The binder covers a mostly helical patch on the Centromere-binding protein ParB C-terminal domain-containing protein. A phenylalanine, an isoleucine and a leucine offer hydrophobic surface, bordered by a histidine, arginines and glutamates.

Target sequence: MSEAEKETIVRSVVDRLSARFPEAGRTHIAQIVGEEYESLADGRIRSFIPTLIEHEARARLQSEFTPEPSQSAPFQ

Starting nanobody: QLQLVESGGGLVQAGGSMRLSCAASGSVSDHLMGWHRQAPGKQRELVAAILDDGTYYDDSVKGRFTISRDNTKNTVYLQMNSLKVEDTAVYYCARMDPKTLEVDYWGQGTQVTVSS

Co-folded model of the target and the binder:
């Protein structure tokens, strides 16, 4: 995958996630997206990589900016 | 223990259309769902997948097959148009891990037979 393709994918994903998670900050979102890119870029179904990266990065951001599940509360 | 049940398979003439359904016993939203197929004497192969707003298609089916889902019915669909004899296979609904692309849950499969 070319460096230009990588930048296009990453920028597009960061732009969408920044709109969805304005409180997270663009630099933090870009770091998460970059980590997922490196984790997923090893040649598994290359045309689907942008969708996979965005899904995984979004899940991390939702966990970070959403209250813990109620199961963690019963014994406080 | 998600259960996946496929339906809609059968015999169809080449050039015809068929829609497969996959009823899930739990939510399909926010999960990587896919259709695989296994032709006689071949390995099982991923045909189409859906995750969030994104879809994937194998090159052999692009423009002819469409994956979709109805999250309120916990159902995934595969619309197959312009069917060819080479599309003959058992079709399996699957839930896949988005990190590894391995299948966590398989359905039992539905036979699609395309006759010339």
């Amino acid at each position: 995958m070319s460096e230009a393709e990588k930048e296009t994918i990453v920028r597009s994903v960061v732009d969408r996630l920044s709109a969805r998670f304005p409180e997270a900050g663009r630099t933090h979102i870009a770091q998460i997206v970059g980590e997922e890119y490196e984790s997923l870029a090893d040649g598994r179904i290359r045309s689907f990589i942008p969708t996979l990266i965005e899904h995984e990065a979004r899940a991390r951001l939702q966990s970070e900016f959403t209250p813990e599940p109620s199961q963690s509360a019963p014994f406080q | 223990q998600l259960q996946l049940v496929e339906s809609g398979g059968g015999l169809v003439q080449a050039g015809g259309s068929m829609r497969l359904s996959c009823a899930a016993s739990g939510s399909v939203s926010d999960h990587l769902m896919g259709w695989h197929r296994q032709a006689p004497g071949k390995q099982r192969e991923l045909v189409a997948a859906i995750l969030d707003d994104g879809t994937y298609y194998d090159d052999s089916v692009k423009g002819r097959f469409t994956i979709s889902r109805d999250n309120t019915k916990n159902t995934v669909y595969l619309q197959m148009n312009s069917l060819k004899v080479e599309d003959t296979a058992v079709y399996y609904c699957a839930r896949m891990d988005p990190k590894t692309l391995e299948v966590d849950y398989w359905g039992q499969g539905t036979q699609v037979t395309v006759s010339s």

Numbering runs sequentially along each chain, not by an antibody scheme, and residues belong to the binder unless marked as the target's. All structures and outcomes here are computed from models of the interface, not measured. Each variant is built on, and compared with, the best design so far, called the baseline.

## Variant 1

What does D30->S/D52->E/T55->I/Y56->F do in CDR1 and CDR2?

Result: It ranks lower. In the baseline, D52 pairs with target R58 and Y56 rests against target I45 and F48. The variant cannot be placed reliably, so its contacts cannot explain the loss.

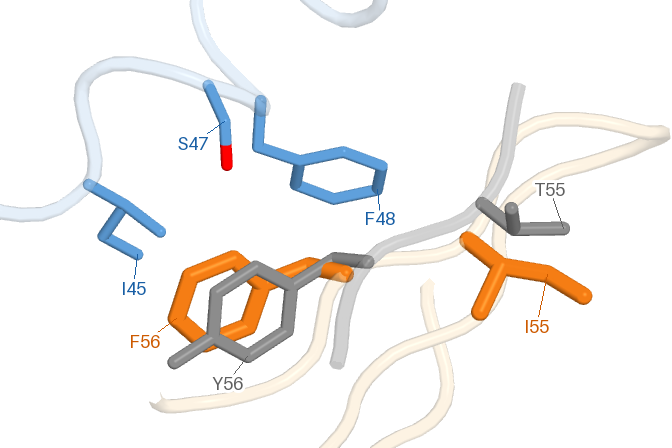
Y56->F/T55->I near target I45 and F48, with old side chains gray, new ones orange and target residues blue. Here and below, any dashes link polar atoms that lie close in one sampled model; the text goes by what most predictions agree on, which may be fewer bonds.

## Variant 2

How does T55->D/L101->I, in CDR2 and CDR3, fare?

Result: It is predicted to be neutral and is not kept. Isoleucine retains leucine's contacts with target I45 and L52 but loses target R44. Position 55 only grazes target F48 either way, which may explain why it accepts a charge.

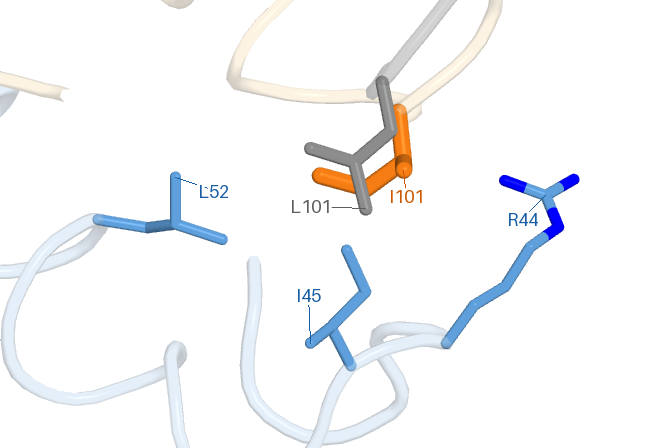
L101->I beside target R44, I45 and L52.

## Variant 3

What follows from the larger side chains of T55->L/P98->Y?

Result: They are predicted to be tolerated, and the baseline stays. Y98 keeps proline's contact with target E56, adds a hydrogen bond to it and reaches target H55. However, A49 leaves target F48, L51 leaves target L52, and the K99 salt bridge moves from target E36 to E56. Gains and losses may cancel.

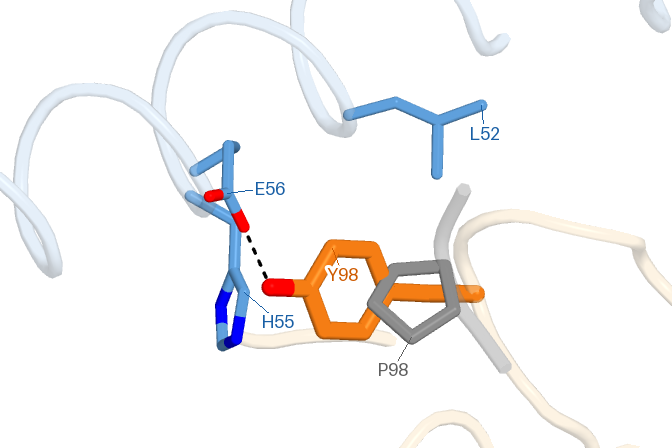
P98->Y beside target L52, H55 and E56.

## Variant 4

What is the effect of D30->L/Y56->A?

Result: It is predicted to be severely damaging, with no dependable binding arrangement. D30 only brushed target H55, so removing the ring that covered target I45 and F48 is the likelier cause.

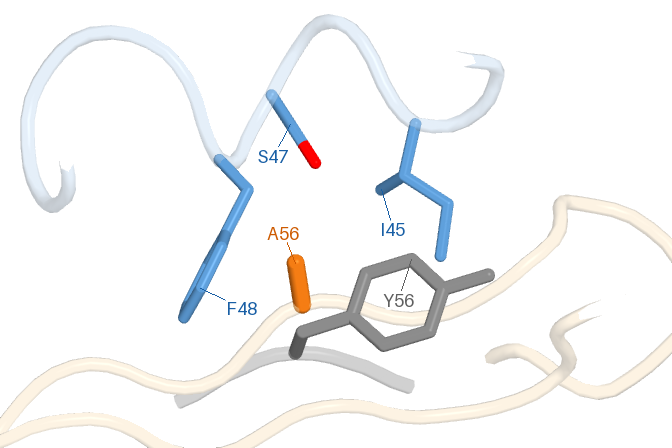
Y56->A near target I45, S47 and F48.

## Variant 5

Where does D52->T/G54->V/Y56->V/L101->Y rank?

Result: It ranks lower, and its placement is uncertain. It removes the charge facing target R58 and the Y56 ring, while adding bulk at 54 and 101. No single substitution can be blamed.

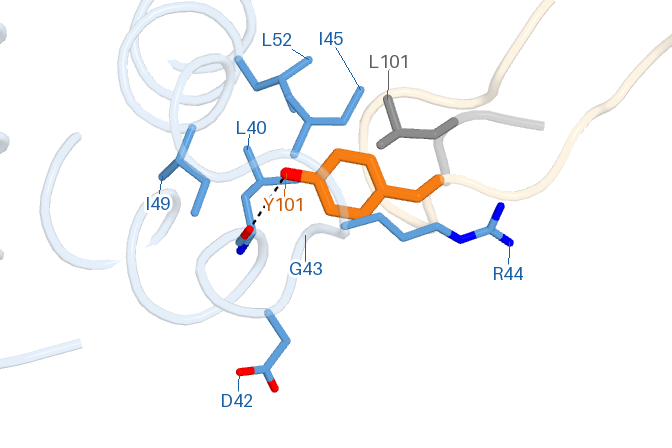
L101->Y among target L40, R44, I45 and L52.

## Variant 6

Does T100->N/D104->A in CDR3 matter?

Result: The pair is predicted to be neutral and is set aside. The backbone hydrogen bond between T100 and target R44 disappears, while K99 gains a salt bridge to target E56, perhaps compensating. Neither residue at 104 makes a lasting contact.

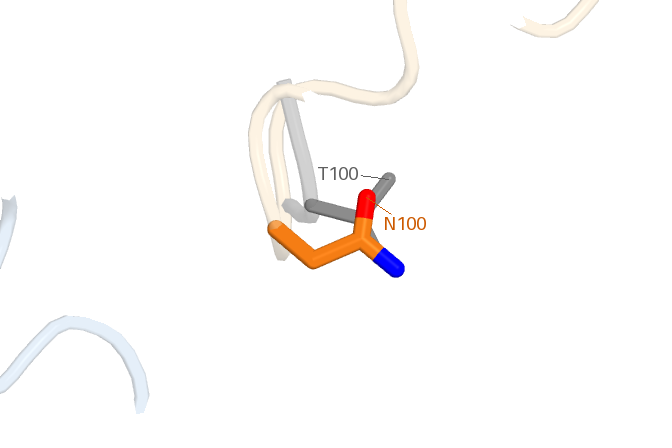
T100->N, with no target residue near enough to draw.

## Variant 7

What happens with D52->E/D53->N in CDR2?

Result: It is predicted to bind much more tightly and becomes the baseline. The longer E52 preserves the hydrogen bond to target H55 and the salt bridge to target R58. N53 hydrogen-bonds to the backbone of target T51, where D53 had no stable contact, plausibly because an amide can donate a hydrogen bond and a carboxylate cannot. P98 also gains contact with target H55, while L101 loses target L52. The two substitutions share the credit.

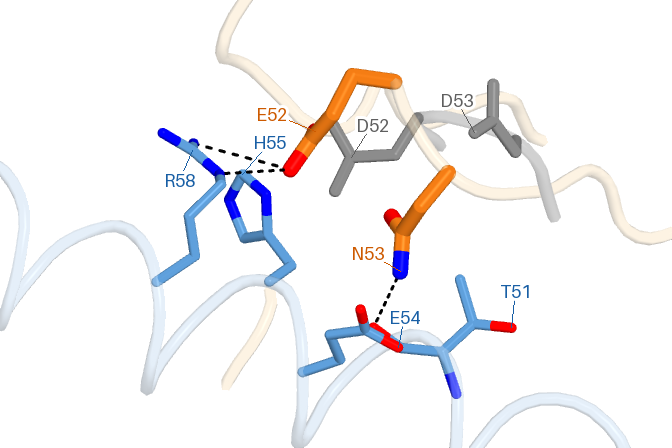
D52->E/D53->N near target T51, H55 and R58.

## Variant 8

How does Y56->E/E102->D compare?

Result: It is predicted to be strongly deleterious, and no reliable complex emerges. E102 had no consistent target partner and its replacement is conservative, so the probable cause is putting a charge where tyrosine met the hydrophobic target I45 and F48.

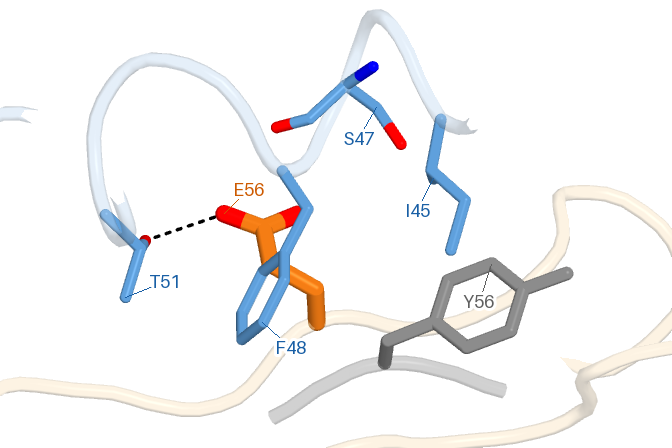
Y56->E near target I45, F48 and T51.

## Variant 9

What does H31->K/D97->E/K99->R/D104->L do in CDR1 and CDR3?

Result: It is predicted to be advantageous, and all four substitutions enter the baseline. K99 formed a salt bridge with target E36 and touched target E56. R99 bridges both and lies against target L40, a role suited to its broad guanidinium group. E52 also settles against target R58. Positions 31 and 104 still lack lasting contacts, and E97 brings a like charge near target E56. Arginine is the most plausible contributor, though it is not tested alone.

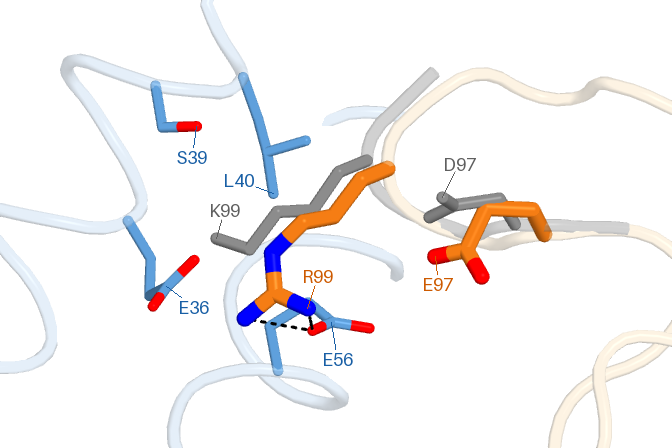
K99->R/D97->E near target E36, L40 and E56.

## Variant 10

What comes of E52->D/T100->N?

Result: Weaker binding is predicted. D52 still bonds to target H55 and R58, but loses its packing against the arginine, and N100 merely brushes target R44. The N53 bond to target T51 and the P98 contact with target H55 vanish, suggesting that glutamate's extra length helps other residues sit well.

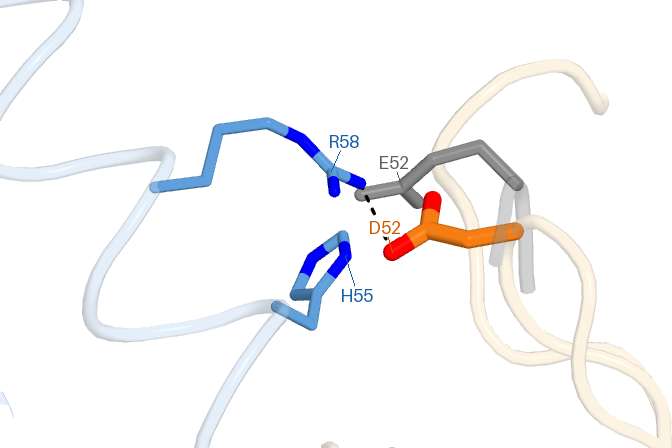
E52->D beside target H55 and R58.

## Variant 11

How does the complex respond to N53->G/L101->F?

Result: The pair is predicted to destabilize it greatly. Glycine loses the hydrogen bond to target T51. F101 keeps target I45 and exchanges target R44 for F48 and L52, while A49 loses target F48 and E52 packs less against target R58. The missing bond, a shift forced by the ring, or both may be responsible.

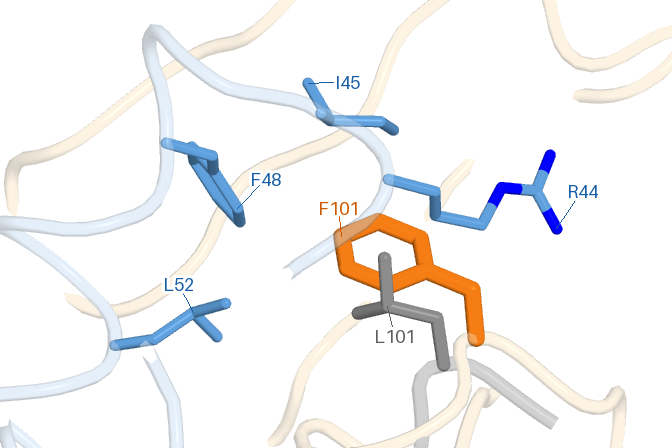
L101->F among target R44, I45, F48 and L52.

## Variant 12

What about L32->H/L51->Q/R99->G/L101->V, across all three CDRs?

Result: It ranks far lower and has no trustworthy placement. Both leucines that met target F48 become polar, and the arginine that paired with target E36 and E56 is gone, so hydrophobic and charged contacts probably suffer together.

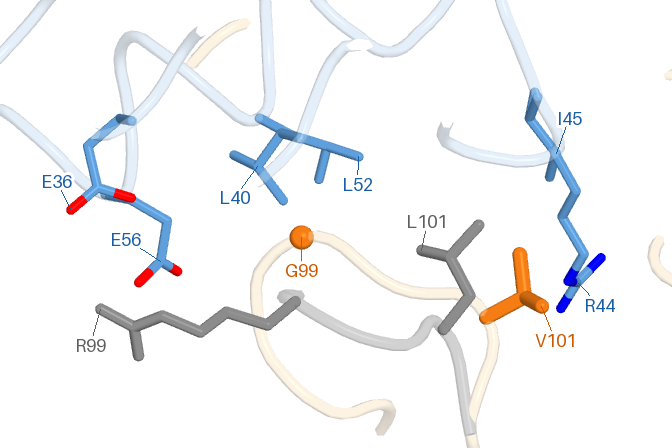
R99->G/L101->V, overlaid on the earlier design's pose, near target E36, I45 and E56.

## Variant 13

How does L32->D/N53->D/R99->K/L101->G fare?

Result: It is predicted to be highly damaging. The new contacts are uncertain, but a charge beside target F48, loss of the amide facing target T51 and loss of the leucine against target I45 are all plausible costs.

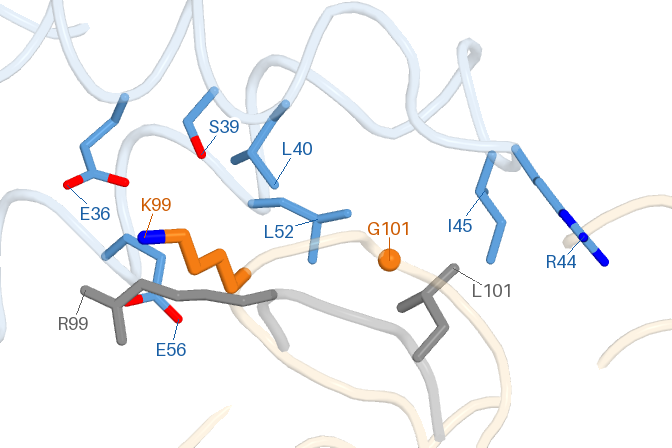
R99->K/L101->G near target E36, R44, I45 and E56.

## Variant 14

Where does L32->Y/N53->T/Y56->L/R99->S stand?

Result: It ranks far lower, without a well-defined complex. Positions 32 and 56, which both touched target F48, trade side chains, and serine cannot replace arginine's salt bridges. Their effects cannot be separated from the change at 53.

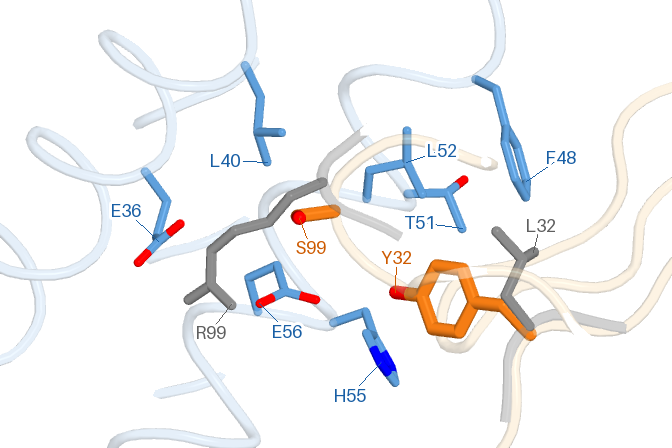
R99->S/L32->Y, overlaid on the earlier design's pose, near target E36, F48 and E56.

## Variant 15

What does G54->Y/Y56->G/P98->I/R99->Q bring?

Result: It is predicted to bind much more weakly, and its orientation is unresolved. A ring at 54 may not replace the one at 56, and glutamine lacks the charge that matched target E36 and E56.

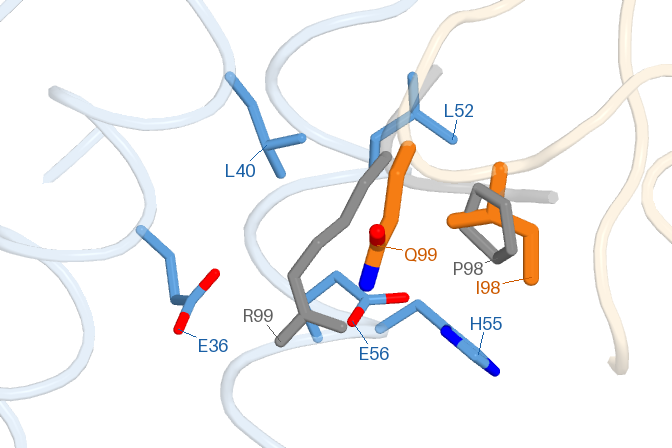
R99->Q/P98->I near target E36, H55 and E56.

## Variant 16

What is the effect of E52->D/N53->D/P98->V/E102->R?

Result: It is predicted to be deleterious. D52 keeps its polar bonds but packs less against target R58, and D53 lacks the bond to target T51. V98 touches target L52 and E56 instead of H55, while R102 finds no steady partner.

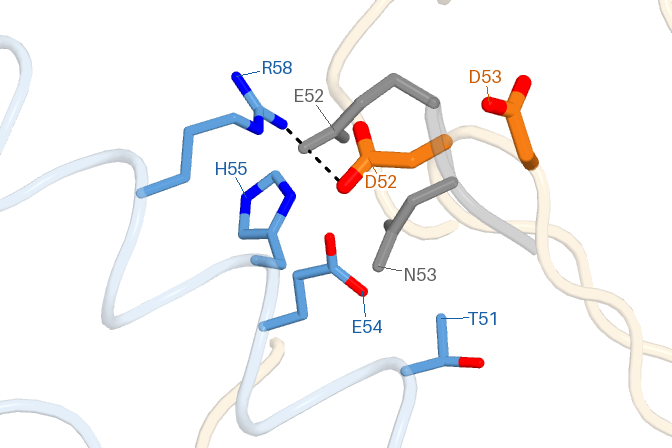
E52->D/N53->D near target T51, H55 and R58.

## Variant 17

What does E52->D/N53->D do on its own?

Result: It ranks lower. Restoring the starting aspartates removes the bond to target T51, the packing against target R58 and the P98 contact with target H55. This agrees with variant 7 and shows that the pair is costly even without substitutions at 98 and 102.

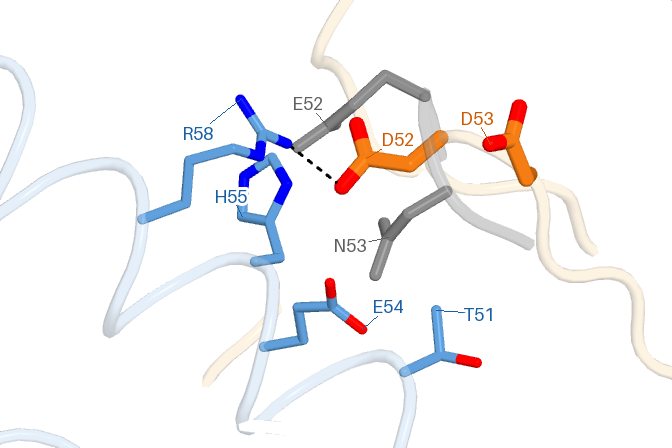
E52->D/N53->D beside target T51, E54, H55 and R58.

## What the target favors

The best design is variant 9, carrying H31->K/D52->E/D53->N/D97->E/K99->R/D104->L. It ranks far higher than the start, and its interface is predicted with moderate confidence.

Final sequence: QLQLVESGGGLVQAGGSMRLSCAASGSVSDKLMGWHRQAPGKQRELVAAILENGTYYDDSVKGRFTISRDNTKNTVYLQMNSLKVEDTAVYYCARMEPRTLEVLYWGQGTQVTVSS

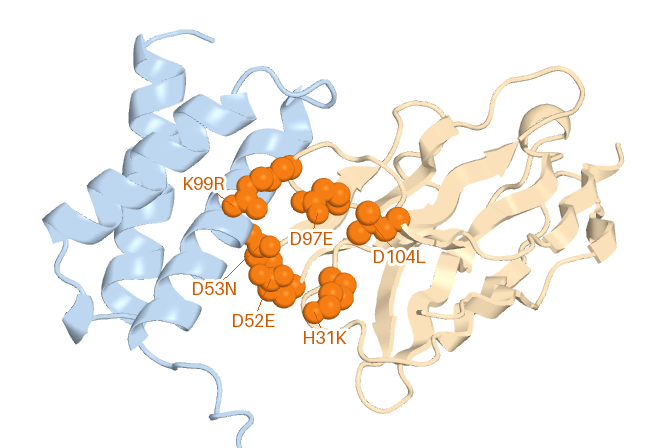
The whole final complex, with the target pale blue, the binder pale orange and side chains that differ from the start as orange spheres.

The predictions favor a hydrophobic center, with L32, A49, L51 and Y56 around target F48, and Y56 and L101 against target I45. Isoleucine also appears acceptable at 101. At the edges, they favor glutamate at 52 for target H55 and R58, paired with asparagine at 53 for the backbone of target T51, and probably arginine at 99 for target E36 and E56. Positions 55 and 104 appear more permissive.

They argue against polar residues at 32 and 51, aromatic rings or glycine at 101, a return to aspartates at 52 and 53, and loss of the positive charge at 99. Every variant replacing Y56 also ranks lower, even with phenylalanine. Because substitutions always come in groups, these preferences for individual positions remain inferences.